# Reading a Binder Interface, One Mutation at a Time

The target is a DUF6514 family protein from Clostridium, possibly a single domain of it.

Target sequence: MLLNREVTTQYSHNSERKYIYRITEDLLDGIKEYGIEVIREDKSEGIITRCVREEVKHISSKKEWVFQILSILSRNEVSPIHLVDVIGEYMDSSSCLV

Starting binder, an 84-residue minibinder: SSARRRREAEDANESEPVLLMRVDFLARLYVQRYIRPRSAADFRRLVAEVIRRTLARKAERPGLLSREVRRYAIALVQEMAAAR

Modelled complex:
């Protein structure tokens, strides 16, 4: 089971965008809980011109559930700026992972 | 259509444990987003408060759909954030 995923997309002649999706972990009241970190790196001519990062901690103690969310985010190339909204929409929908 | 019909049926039939799990998740997500507590203890206390008040609202209004209960929890977090 992969804890990190990277997606690189070339969106113009000399520009690319890399998304990095990571499972993070931290303790809450002695219980290990997992979160998600998303980083977007925009490059032009090999130089990083923009970097955006967002993290949601304490999503669940069930690693496999958080990994399923990570997979959805990476497959859809979800940007850090939309991370919370996308996760919230999935959890509020009838197609929830539970 | 059938997708909309299925979604509505699932919300109407959502079990109490599933509803609680979804409310807990949404509270954790939006407390982080809108309140941004500085400590794990503060985070836990705020999430518990959202859950407690959401369940109290559900008990007060037994006819609420699961979706309405979940949306109440989200609105509550936003209200708590604005009051700070």
């Amino acid at each position: 089971m992969l804890l990190n995923r990277e997606v690189t997309t070339q969106y113009s002649h000399n520009s690319e965008r890399k998304y990095i999706y990571r499972i993070t972990e931290d303790l809450l009241d002695g219980i290990k809980e997992y979160g998600i970190e998303v980083i977007r790196e925009d490059k032009s001519e090999g130089i990083i011109t923009r970097c955006v990062r967002e993290e949601v901690k304490h999503i669940s103690s069930k690693k496999e559930w958080v990994f399923q969310i990570l997979s959805i985010l990476s497959r859809n190339e979800v940007s850090p700026i939309h991370l919370v909204d996308v996760i919230g929409e999935y959890m509020d929908s009838s197609s929830c992972l539970v | 259509s059938s997708a909309r019909r299925r979604r509505e049926a699932e919300d109407a039939n959502e079990s109490e444990p599933v509803l609680l799990m979804r409310v807990d998740f949404l509270a954790r997500l939006y407390v982080q987003r809108y309140i941004r507590p500085r400590s794990a203890a503060d985070f836990r206390r705020l999430v518990a408060e959202v859950i407690r008040r959401t369940l109290a609202r559900k008990a007060e209004r037994p006819g609420l759909l699961s979706r309405e209960v979940r949306r109440y929890a989200i609105a509550l977090v936003q209200e708590m954030a604005a009051a700070r």

Every structure and every binding outcome described here is computed by a predictive model, not measured in a laboratory.

## 1. Arg22, Ala40 and Arg70

What happens with asparagine in place of Arg22, glycine in place of Ala40 and phenylalanine in place of Arg70? In the starting binder, Arg22 on the second helix hydrogen-bonds through its side chain to the backbone of the target's Ser93. Ala40, on the third helix, lightly touches the target's Leu28. Arg70, on the fourth, hydrogen-bonds to the backbone of the target's Asp92 and forms a salt bridge with it.

Predicted affinity decreases sharply, so the starting binder remains the running best. The model no longer places the mutant with confidence, so its contacts can't be read. Losing two positive charges beside an acidic residue probably hurts, but the three mutations can't be separated here.

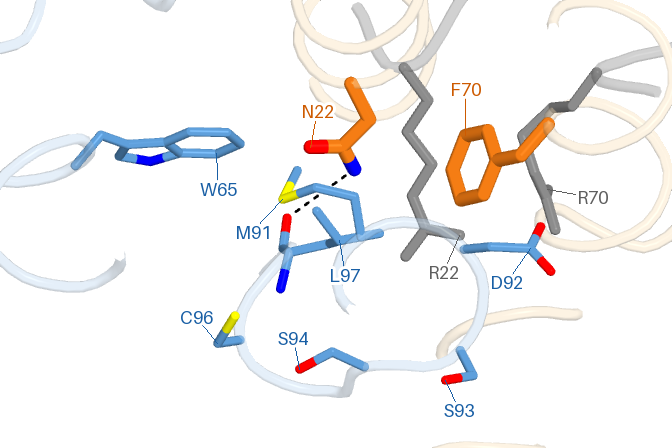
Asparagine in place of Arg22 and phenylalanine in place of Arg70, with old side chains gray, new ones orange and target residues, including Asp92 and Ser93, blue. Throughout, dashed lines are the polar contacts of just the one model drawn; the discussion ignores those that don't recur across predictions.

## 2. Asp42

Does length matter where nothing touches? This mutant puts glutamic acid in place of Asp42, on the third helix. The aspartic acid has no steady contact with the target, and the mutation keeps its negative charge while lengthening the side chain.

Predicted affinity is essentially unchanged, and the mutation is not carried forward. Glu42 doesn't reach the target either. Elsewhere, the binder's Met21 gains a contact with the target's Trp65, with no visible benefit. A like-for-like swap away from the interface plausibly has little to disturb.

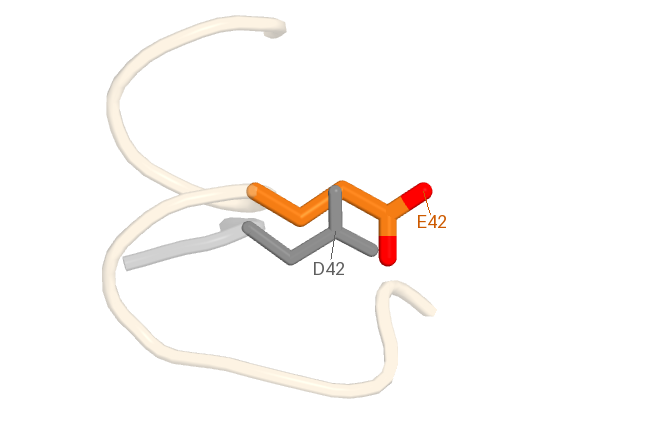
Glutamic acid in place of Asp42, with no target residue close enough to be drawn.

## 3. Arg22 alone

How much rests on Arg22 by itself? Here alanine in place of Arg22 is the only mutation. It removes the long, charged side chain that hydrogen-bonds to the backbone of the target's Ser93.

The calculation strongly disfavors it, and the running best stands. Again the binder has no reliable predicted placement, so there are no new contacts to compare. Because nothing else changes, the loss belongs to this position. The likely reason is that alanine is too small and nonpolar to replace arginine's polar contact.

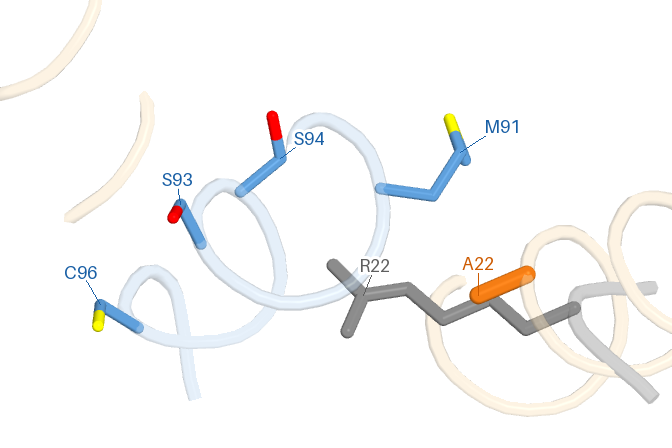
Alanine in place of Arg22, near the target's Met91, Ser93, Ser94 and Cys96.

## 4. Glu16, Phe25 and Ala41

Can a smaller side chain serve in a greasy pocket? This mutant has tyrosine in place of Glu16, isoleucine in place of Phe25 and serine in place of Ala41. Phe25, on the second helix, packs against the target's Ile59, Trp65, Ile69, Ile87 and Met91. Glu16 and Ala41 make no steady contact.

The predicted effect is strongly positive, and all three mutations carry forward in a new running best. Ile25 packs against Ile59, Ser60 and Met91, a shorter list than before. Tyr16 still misses the target, and Ser41 only grazes Asp29. Met21 gains Trp65, while Gln32 loses its packing on Val56 and Lys57. The contacts don't explain so large a gain, and no single mutation can claim it.

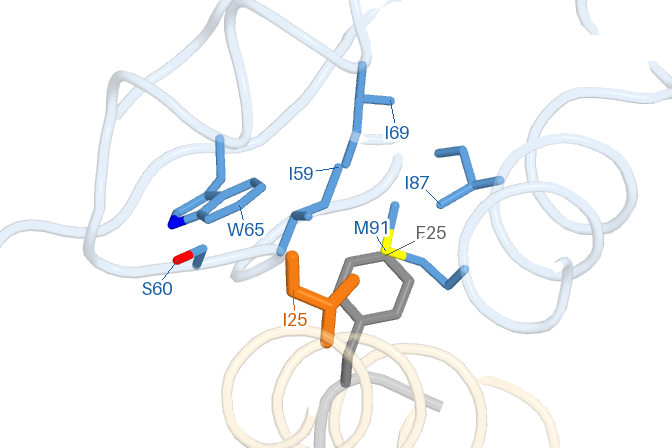
Isoleucine in place of Phe25, near target residues including Ile59, Trp65, Ile87 and Met91.

## 5. Arg28, Arg70 and Arg71

What if three arginines go at once? The mutant has methionine in place of Arg28, histidine in place of Arg70 and leucine in place of Arg71. Arg28 forms a salt bridge with the target's Glu33, hydrogen-bonds to the backbone of His58 and packs on Ser60. Arg70 hydrogen-bonds to the backbone of Asp92, and Arg71 forms a salt bridge with that same residue.

Predicted affinity falls steeply, and the running best is kept. The mutant's placement is too uncertain for its contacts to be trusted. Methionine and leucine can't form salt bridges with the target's acids, which probably contributes, though the shares remain unknown.

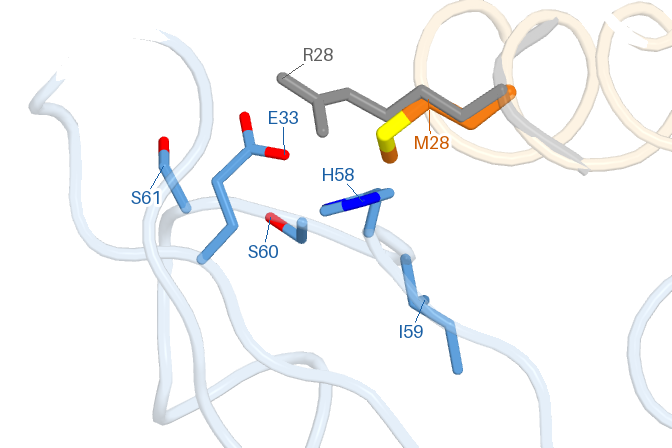
Methionine in place of Arg28, laid onto the earlier design's pose, near the target's Glu33, His58 and Ser60.

## 6. Arg33

Arginine has both a greasy stem and a charged end: which matters here? The single mutation is methionine in place of Arg33, on the second helix. The arginine packs against the target's Val84 and forms a salt bridge with Asp85.

The predicted effect is strongly negative, and the running best is unchanged. Met33 still packs on Val84, but the salt bridge is gone. With the greasy contact preserved, the missing positive charge is the likeliest reason for the loss.

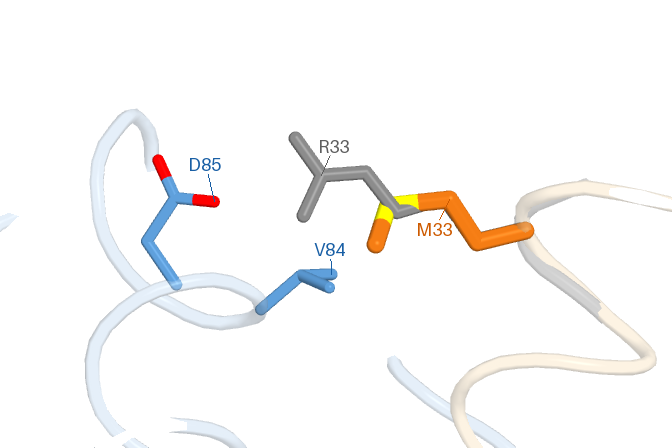
Methionine in place of Arg33, near the target's Val84 and Asp85.

## 7. Arg22, Ile25 and Arg71

Would phenylalanine be welcome back at position 25? This mutant restores it in place of Ile25, with valine in place of Arg22 and asparagine in place of Arg71. Arg22 hydrogen-bonds to the backbone of Ser93 and packs on Leu97. Ile25 packs on Ile59, Ser60 and Met91, while Arg71 forms a salt bridge with Asp92.

The calculation strongly disfavors the set, and none of it is retained. Phe25 does gain packing on Ile69 and Ile87, but Val22 only brushes Met91 and Ser95, and Asn71 has no steady contact. The binder shifts, and Arg70 loses its hydrogen bond to Asp92's backbone. Lost charge and polarity may outweigh the added greasy packing, but the result doesn't judge Phe25 by itself.

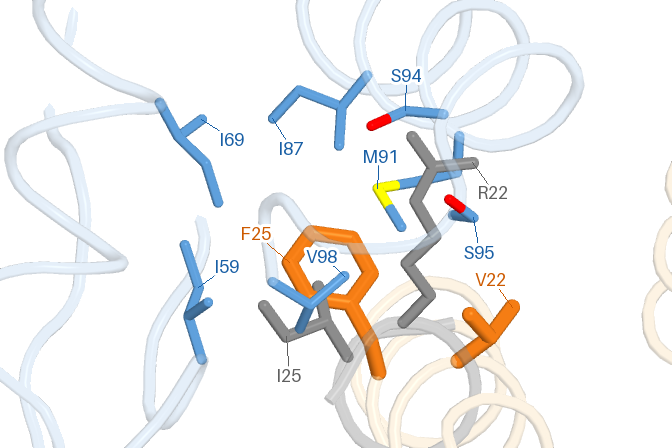
Phenylalanine in place of Ile25 and valine in place of Arg22, near target residues including Ile69, Ile87, Met91 and Ser95.

## 8. Arg7, Phe43 and Arg70

Can smaller polar groups stand in for a ring and a charge? The mutant has histidine in place of Arg7, asparagine in place of Phe43 and threonine in place of Arg70. Arg7, on the first helix, barely reaches Ser94. Phe43, on the third, packs on Leu28 and His58, and Arg70 hydrogen-bonds to Asp92's backbone.

Predicted affinity drops greatly, leaving the running best in place. No dependable placement emerges, so the new contacts stay unknown. Asparagine is a poor greasy partner for Leu28, and threonine lacks arginine's charge; either could contribute.

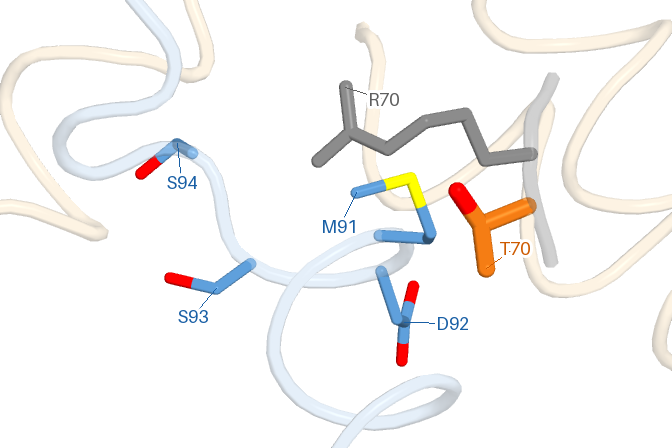
Threonine in place of Arg70, laid onto the earlier design's pose, near the target's Met91, Asp92, Ser93 and Ser94.

## 9. Arg36

What can a charge reversal do away from the target? Here glutamic acid in place of Arg36 is the only mutation. The arginine sits in a loop between the second and third helices, without steady target contact.

The calculation favors this mutant, which becomes the running best. Glu36 doesn't touch the target either. Elsewhere, Met21 gains Leu97, Gln32 gains Lys57 and Ser66 gains Asp92, while Ile25 loses Ser60 and Arg70 loses its hydrogen bond to Asp92's backbone. The effect must be indirect, and these mixed changes don't settle its cause.

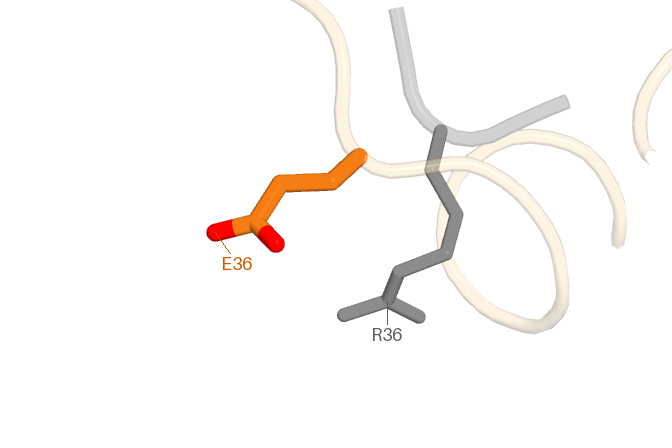
Glutamic acid in place of Arg36, with no target residue close enough to be drawn.

## 10. Asp42 again

Does a mutation behave the same in a changed binder? Glutamic acid in place of Asp42 returns, now on the updated running best. Asp42 still has no steady target contact.

This time predicted affinity decreases, and aspartic acid stays. Glu42 remains clear of the target, but the binder shifts. Met21 loses Leu97, Leu29 loses Val56 and Gln32 loses Lys57, while Ile25 regains Ser60 and Arg71 regains its salt bridge with Asp92. The lost packing may explain the decline, although why a slightly longer side chain would cause it is unclear.

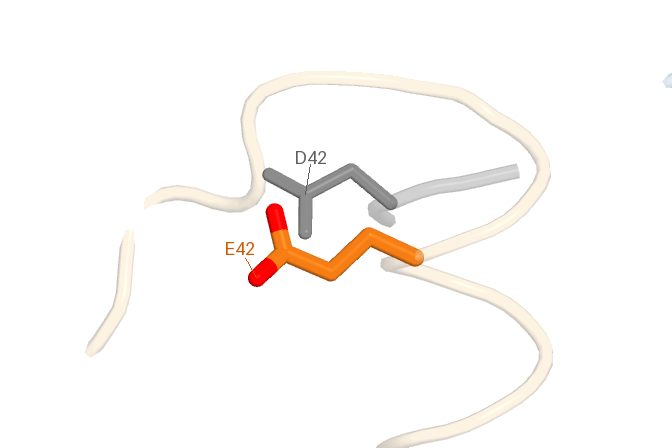
Glutamic acid in place of Asp42 in the updated binder, with no target residue close enough to be drawn.

## 11. Val18

Is a faint contact worth protecting? The mutation is glutamic acid in place of Val18, on the second helix, where the valine just grazes the target's Ser94.

The calculation is close to neutral, and the running best keeps its valine. Glu18 has no steady contact with the target. The small nonpolar touch on a polar serine probably contributes little.

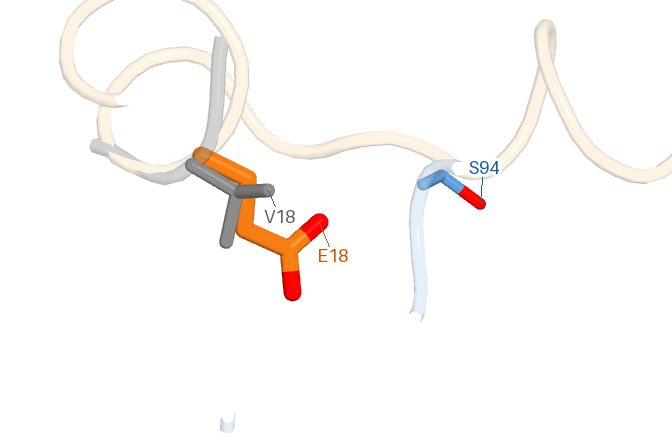
Glutamic acid in place of Val18, near the target's Ser94.

## 12. Arg33 again

If methionine fails at position 33, could a polar side chain do better? This mutant has glutamine in place of Arg33. In the current running best, the arginine packs on Val84, without the earlier salt bridge to Asp85.

Predicted affinity decreases sharply, and Arg33 stays. Gln33 barely meets Val84. Met21 also loses Leu97, Gln32 loses Lys57 and Arg70 loses Glu89. Methionine and glutamine differ in polarity, but both lack a positive charge, which may be why neither can replace arginine.

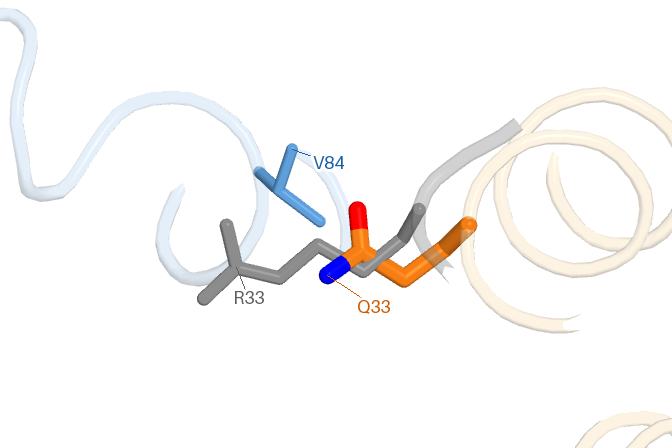
Glutamine in place of Arg33, near the target's Val84.

## 13. Glu10, Phe43 and Arg67

Can new contacts make up for altered old ones? The mutant has tryptophan in place of Glu10, arginine in place of Phe43 and lysine in place of Arg67. Glu10, on the first helix, barely touches Ser94. Phe43 packs on Leu28 and His58, and Arg67, on the fourth helix, packs on Asp92.

The predicted effect is strongly negative, and the three mutations are dropped. Trp10 packs on Ser94, and Arg43 packs on His58 and hydrogen-bonds to its backbone. However, position 43 loses Leu28, Lys67 hardly meets Asp92, and Gln32 loses its contacts with Lys57. Replacing a greasy ring with a charged group probably costs packing on Leu28, though the combined result can't isolate that cost.

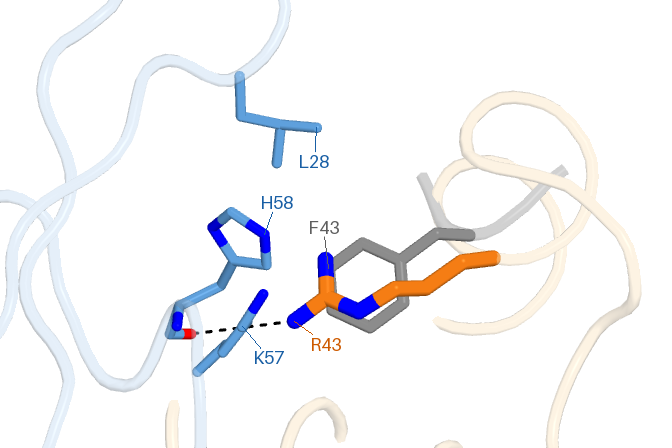
Arginine in place of Phe43, near the target's Leu28, Lys57 and His58.

## 14. Leu29, Phe43 and Ser66

How particular is the interface about shape? Here isoleucine takes the place of Leu29, glutamine that of Phe43 and tyrosine that of Ser66. Leu29 packs on Val56, Val84 and Ile87; Phe43 on Leu28 and His58; and Ser66, on the fourth helix, on Asp92.

Predicted affinity falls by a large margin, so the running best holds. Ile29 keeps only Ile87, Gln43 grazes Lys57 and His58, and Tyr66 has no steady contact. Arg22 also loses a hydrogen bond to Met91's backbone. Reduced greasy packing is a reasonable explanation, but it can't be assigned to one mutation.

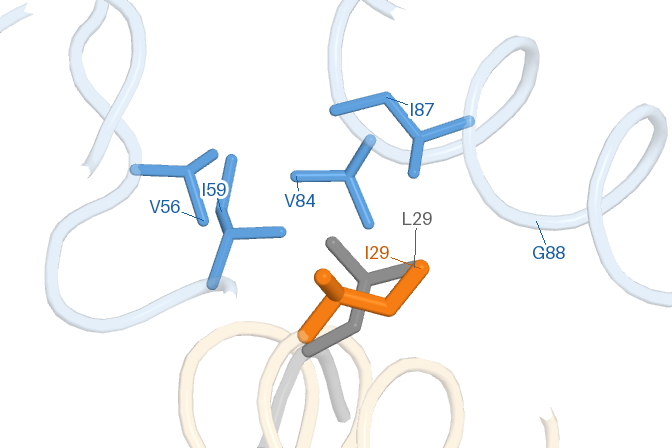
Isoleucine in place of Leu29, near target residues including Val56, Val84 and Ile87.

## 15. Gln32

Would a positive charge help beside Lys57? The only mutation is arginine in place of Gln32, on the second helix. The glutamine packs on the target's Lys57 and hydrogen-bonds to its backbone.

The calculation strongly disfavors the change, and glutamine remains. Arg32 only skims Lys57 and His58. Leu29 loses Val56, and Ser66 loses Asp92. Repulsion between two positive side chains, Arg32 and the target's Lys57, is a likely cause.

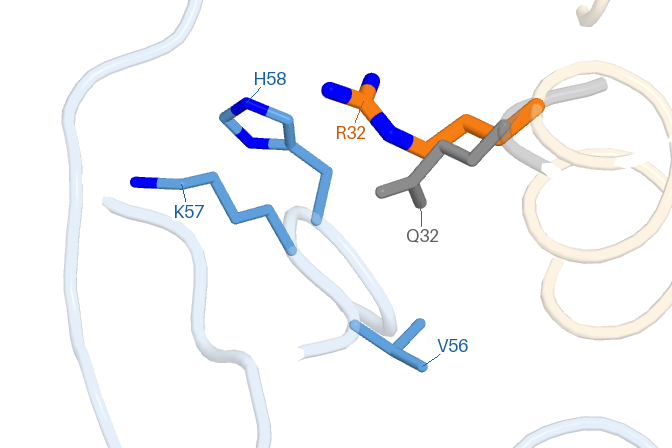
Arginine in place of Gln32, near the target's Val56, Lys57 and His58.

## 16. Glu14

What does removing a negative charge at the edge do? This mutant has glutamine in place of Glu14, in the loop before the second helix. The glutamic acid just reaches the target's Ser94.

Predicted affinity increases, and the mutation joins the running best. Gln14 itself has no steady contact, while Gln32 gains packing on Val56. That extra packing may help, but the contacts don't show how a change at position 14 produces it.

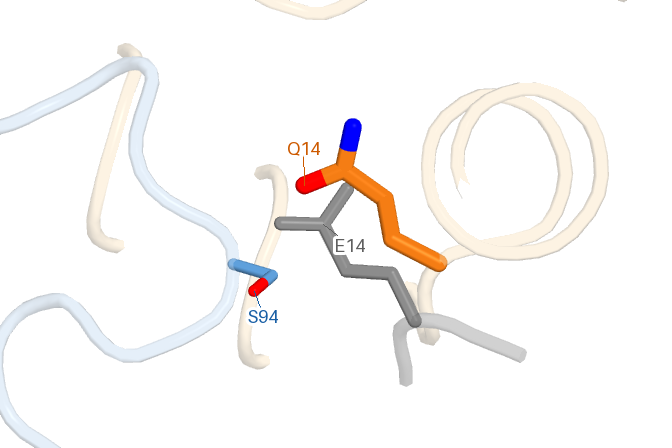
Glutamine in place of Glu14, near the target's Ser94.

## 17. Gln32, Ala40 and Arg70

Can the interface spare its polar groups on two helices? The mutant has leucine in place of Gln32, asparagine in place of Ala40 and histidine in place of Arg70. Gln32 packs on Val56 and Lys57 and hydrogen-bonds to Lys57's backbone. Ala40 lightly touches Leu28 and Asp29. Arg70 hydrogen-bonds to Gly88's backbone, packs on Gly88, Glu89 and Asp92, and forms a salt bridge with Asp92.

The predicted effect is strongly negative, and the running best is untouched. Leu32 barely meets Asp85 and Val86, while Asn40 and His70 have no steady contact. The binder shifts, and Arg22 loses its hydrogen bonds to the backbones of Met91 and Ser93. Leucine can't replace glutamine's side-chain hydrogen bond, but the set doesn't reveal which mutation does most harm.

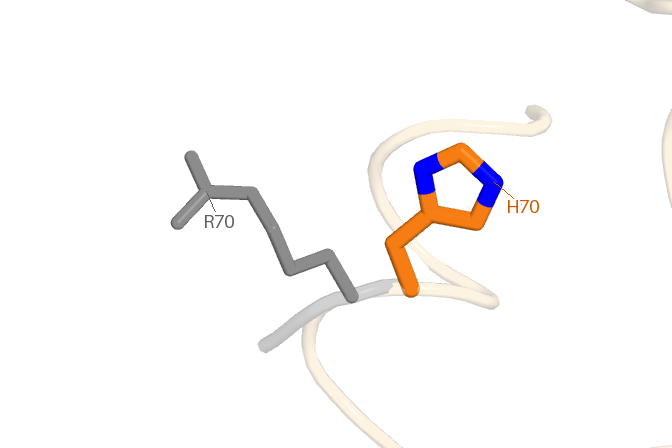
Histidine in place of Arg70, with the old binder laid onto the new pose and no target residue close enough to be drawn.

## 18. Arg70 alone

What does position 70 contribute by itself? Leucine in place of Arg70 is now the sole mutation. It replaces the side chain that bonds to Gly88's backbone, packs on Gly88, Glu89 and Asp92, and pairs with Asp92's charge.

Predicted affinity decreases greatly, and Arg70 is kept. Leu70 only brushes Met91 and Asp92. Farther away, Tyr30 loses Val84 and Gln32 loses its packing on Val56 and Lys57. An uncharged leucine can't form the salt bridge with Asp92, a likely source of the loss.

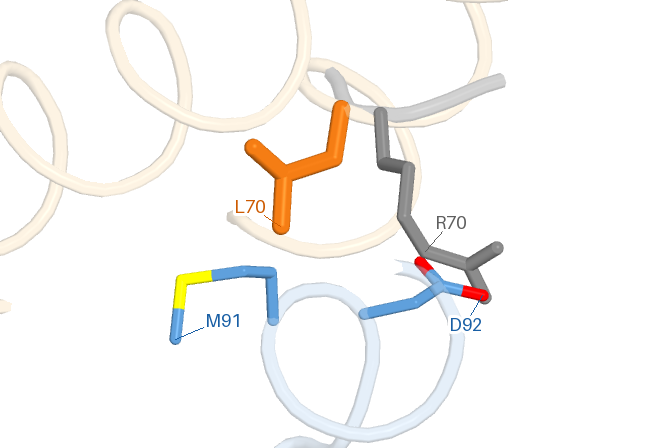
Leucine in place of Arg70, with the old binder laid onto the new pose, near the target's Met91 and Asp92.

## 19. Gln32 again

Is there any substitute for Gln32? This mutant has histidine in its place. The glutamine packs on Val56 and Lys57 and hydrogen-bonds to Lys57's backbone.

Predicted affinity holds steady, so the running best keeps glutamine. His32 makes the same contacts, including the hydrogen bond. Histidine is polar and can be uncharged, so it plausibly fits beside Lys57 where arginine does not.

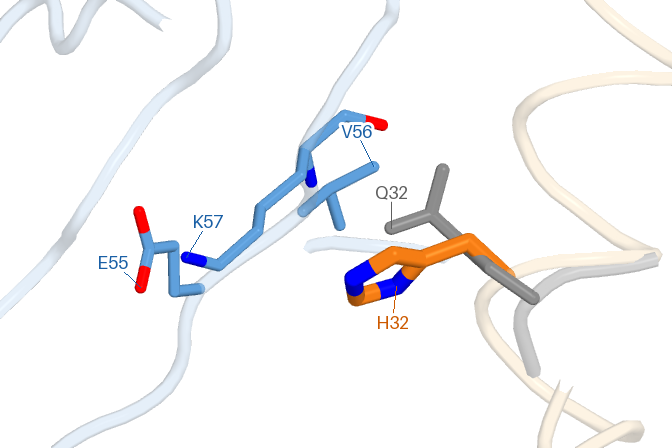
Histidine in place of Gln32, near the target's Glu55, Val56 and Lys57.

## What this target wants from a binder

The overall best is the mutant with Gln14, built on the earlier Tyr16, Ile25, Glu36 and Ser41. Its predicted affinity is far above the starting binder's.

Final binder sequence: SSARRRREAEDANQSYPVLLMRVDILARLYVQRYIEPRSASDFRRLVAEVIRRTLARKAERPGLLSREVRRYAIALVQEMAAAR

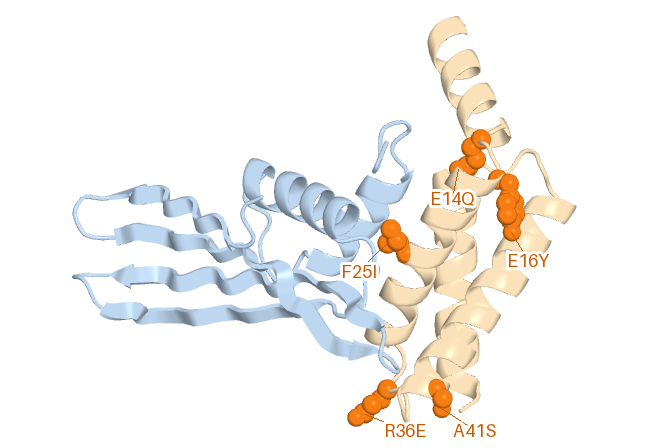
The whole final complex, with the target pale blue, the binder pale orange and the side chains that differ from the start shown as orange spheres.

The predictions favor arginine at positions 22, 33 and 70. Single mutations at each are strongly disfavored, and the substitutes tried all lack arginine's lasting positive charge. Arg70 faces the target's Asp92 and Glu89, Arg33 lies against Val84, and Arg22 bonds to the backbones of Met91 and Ser93. Arg28 and Arg71 have acidic partners in some or all of the predicted poses, but they change only in company, so their own worth is less certain. Arg44 pairs with Asp29 and is never tested.

Position 32 wants a polar side chain that can bond to Lys57's backbone without adding a firm positive charge. Glutamine and histidine are predicted to serve equally well, while arginine is strongly disfavored.

Greasy side chains suit the middle of the second helix. Leu29 meets Val56, Val84 and Ile87, and Ile25 packs on Met91. Phe43, on the third helix, covers Leu28 and His58. Polar or charged replacements for Phe43 appear only in strongly disfavored sets, so keeping the ring is sensible but not proven. Isoleucine's advantage over phenylalanine at position 25 is likewise never isolated.

Finally, residues without target contact still deserve attention. Glu36 and Gln14 each improve the prediction alone, while glutamic acid at position 42 goes from neutral to unfavorable as the binder changes. The predictions favor keeping the arginine anchors, avoiding extra positive charge beside Lys57, and retesting quiet positions whenever the rest of the design moves on.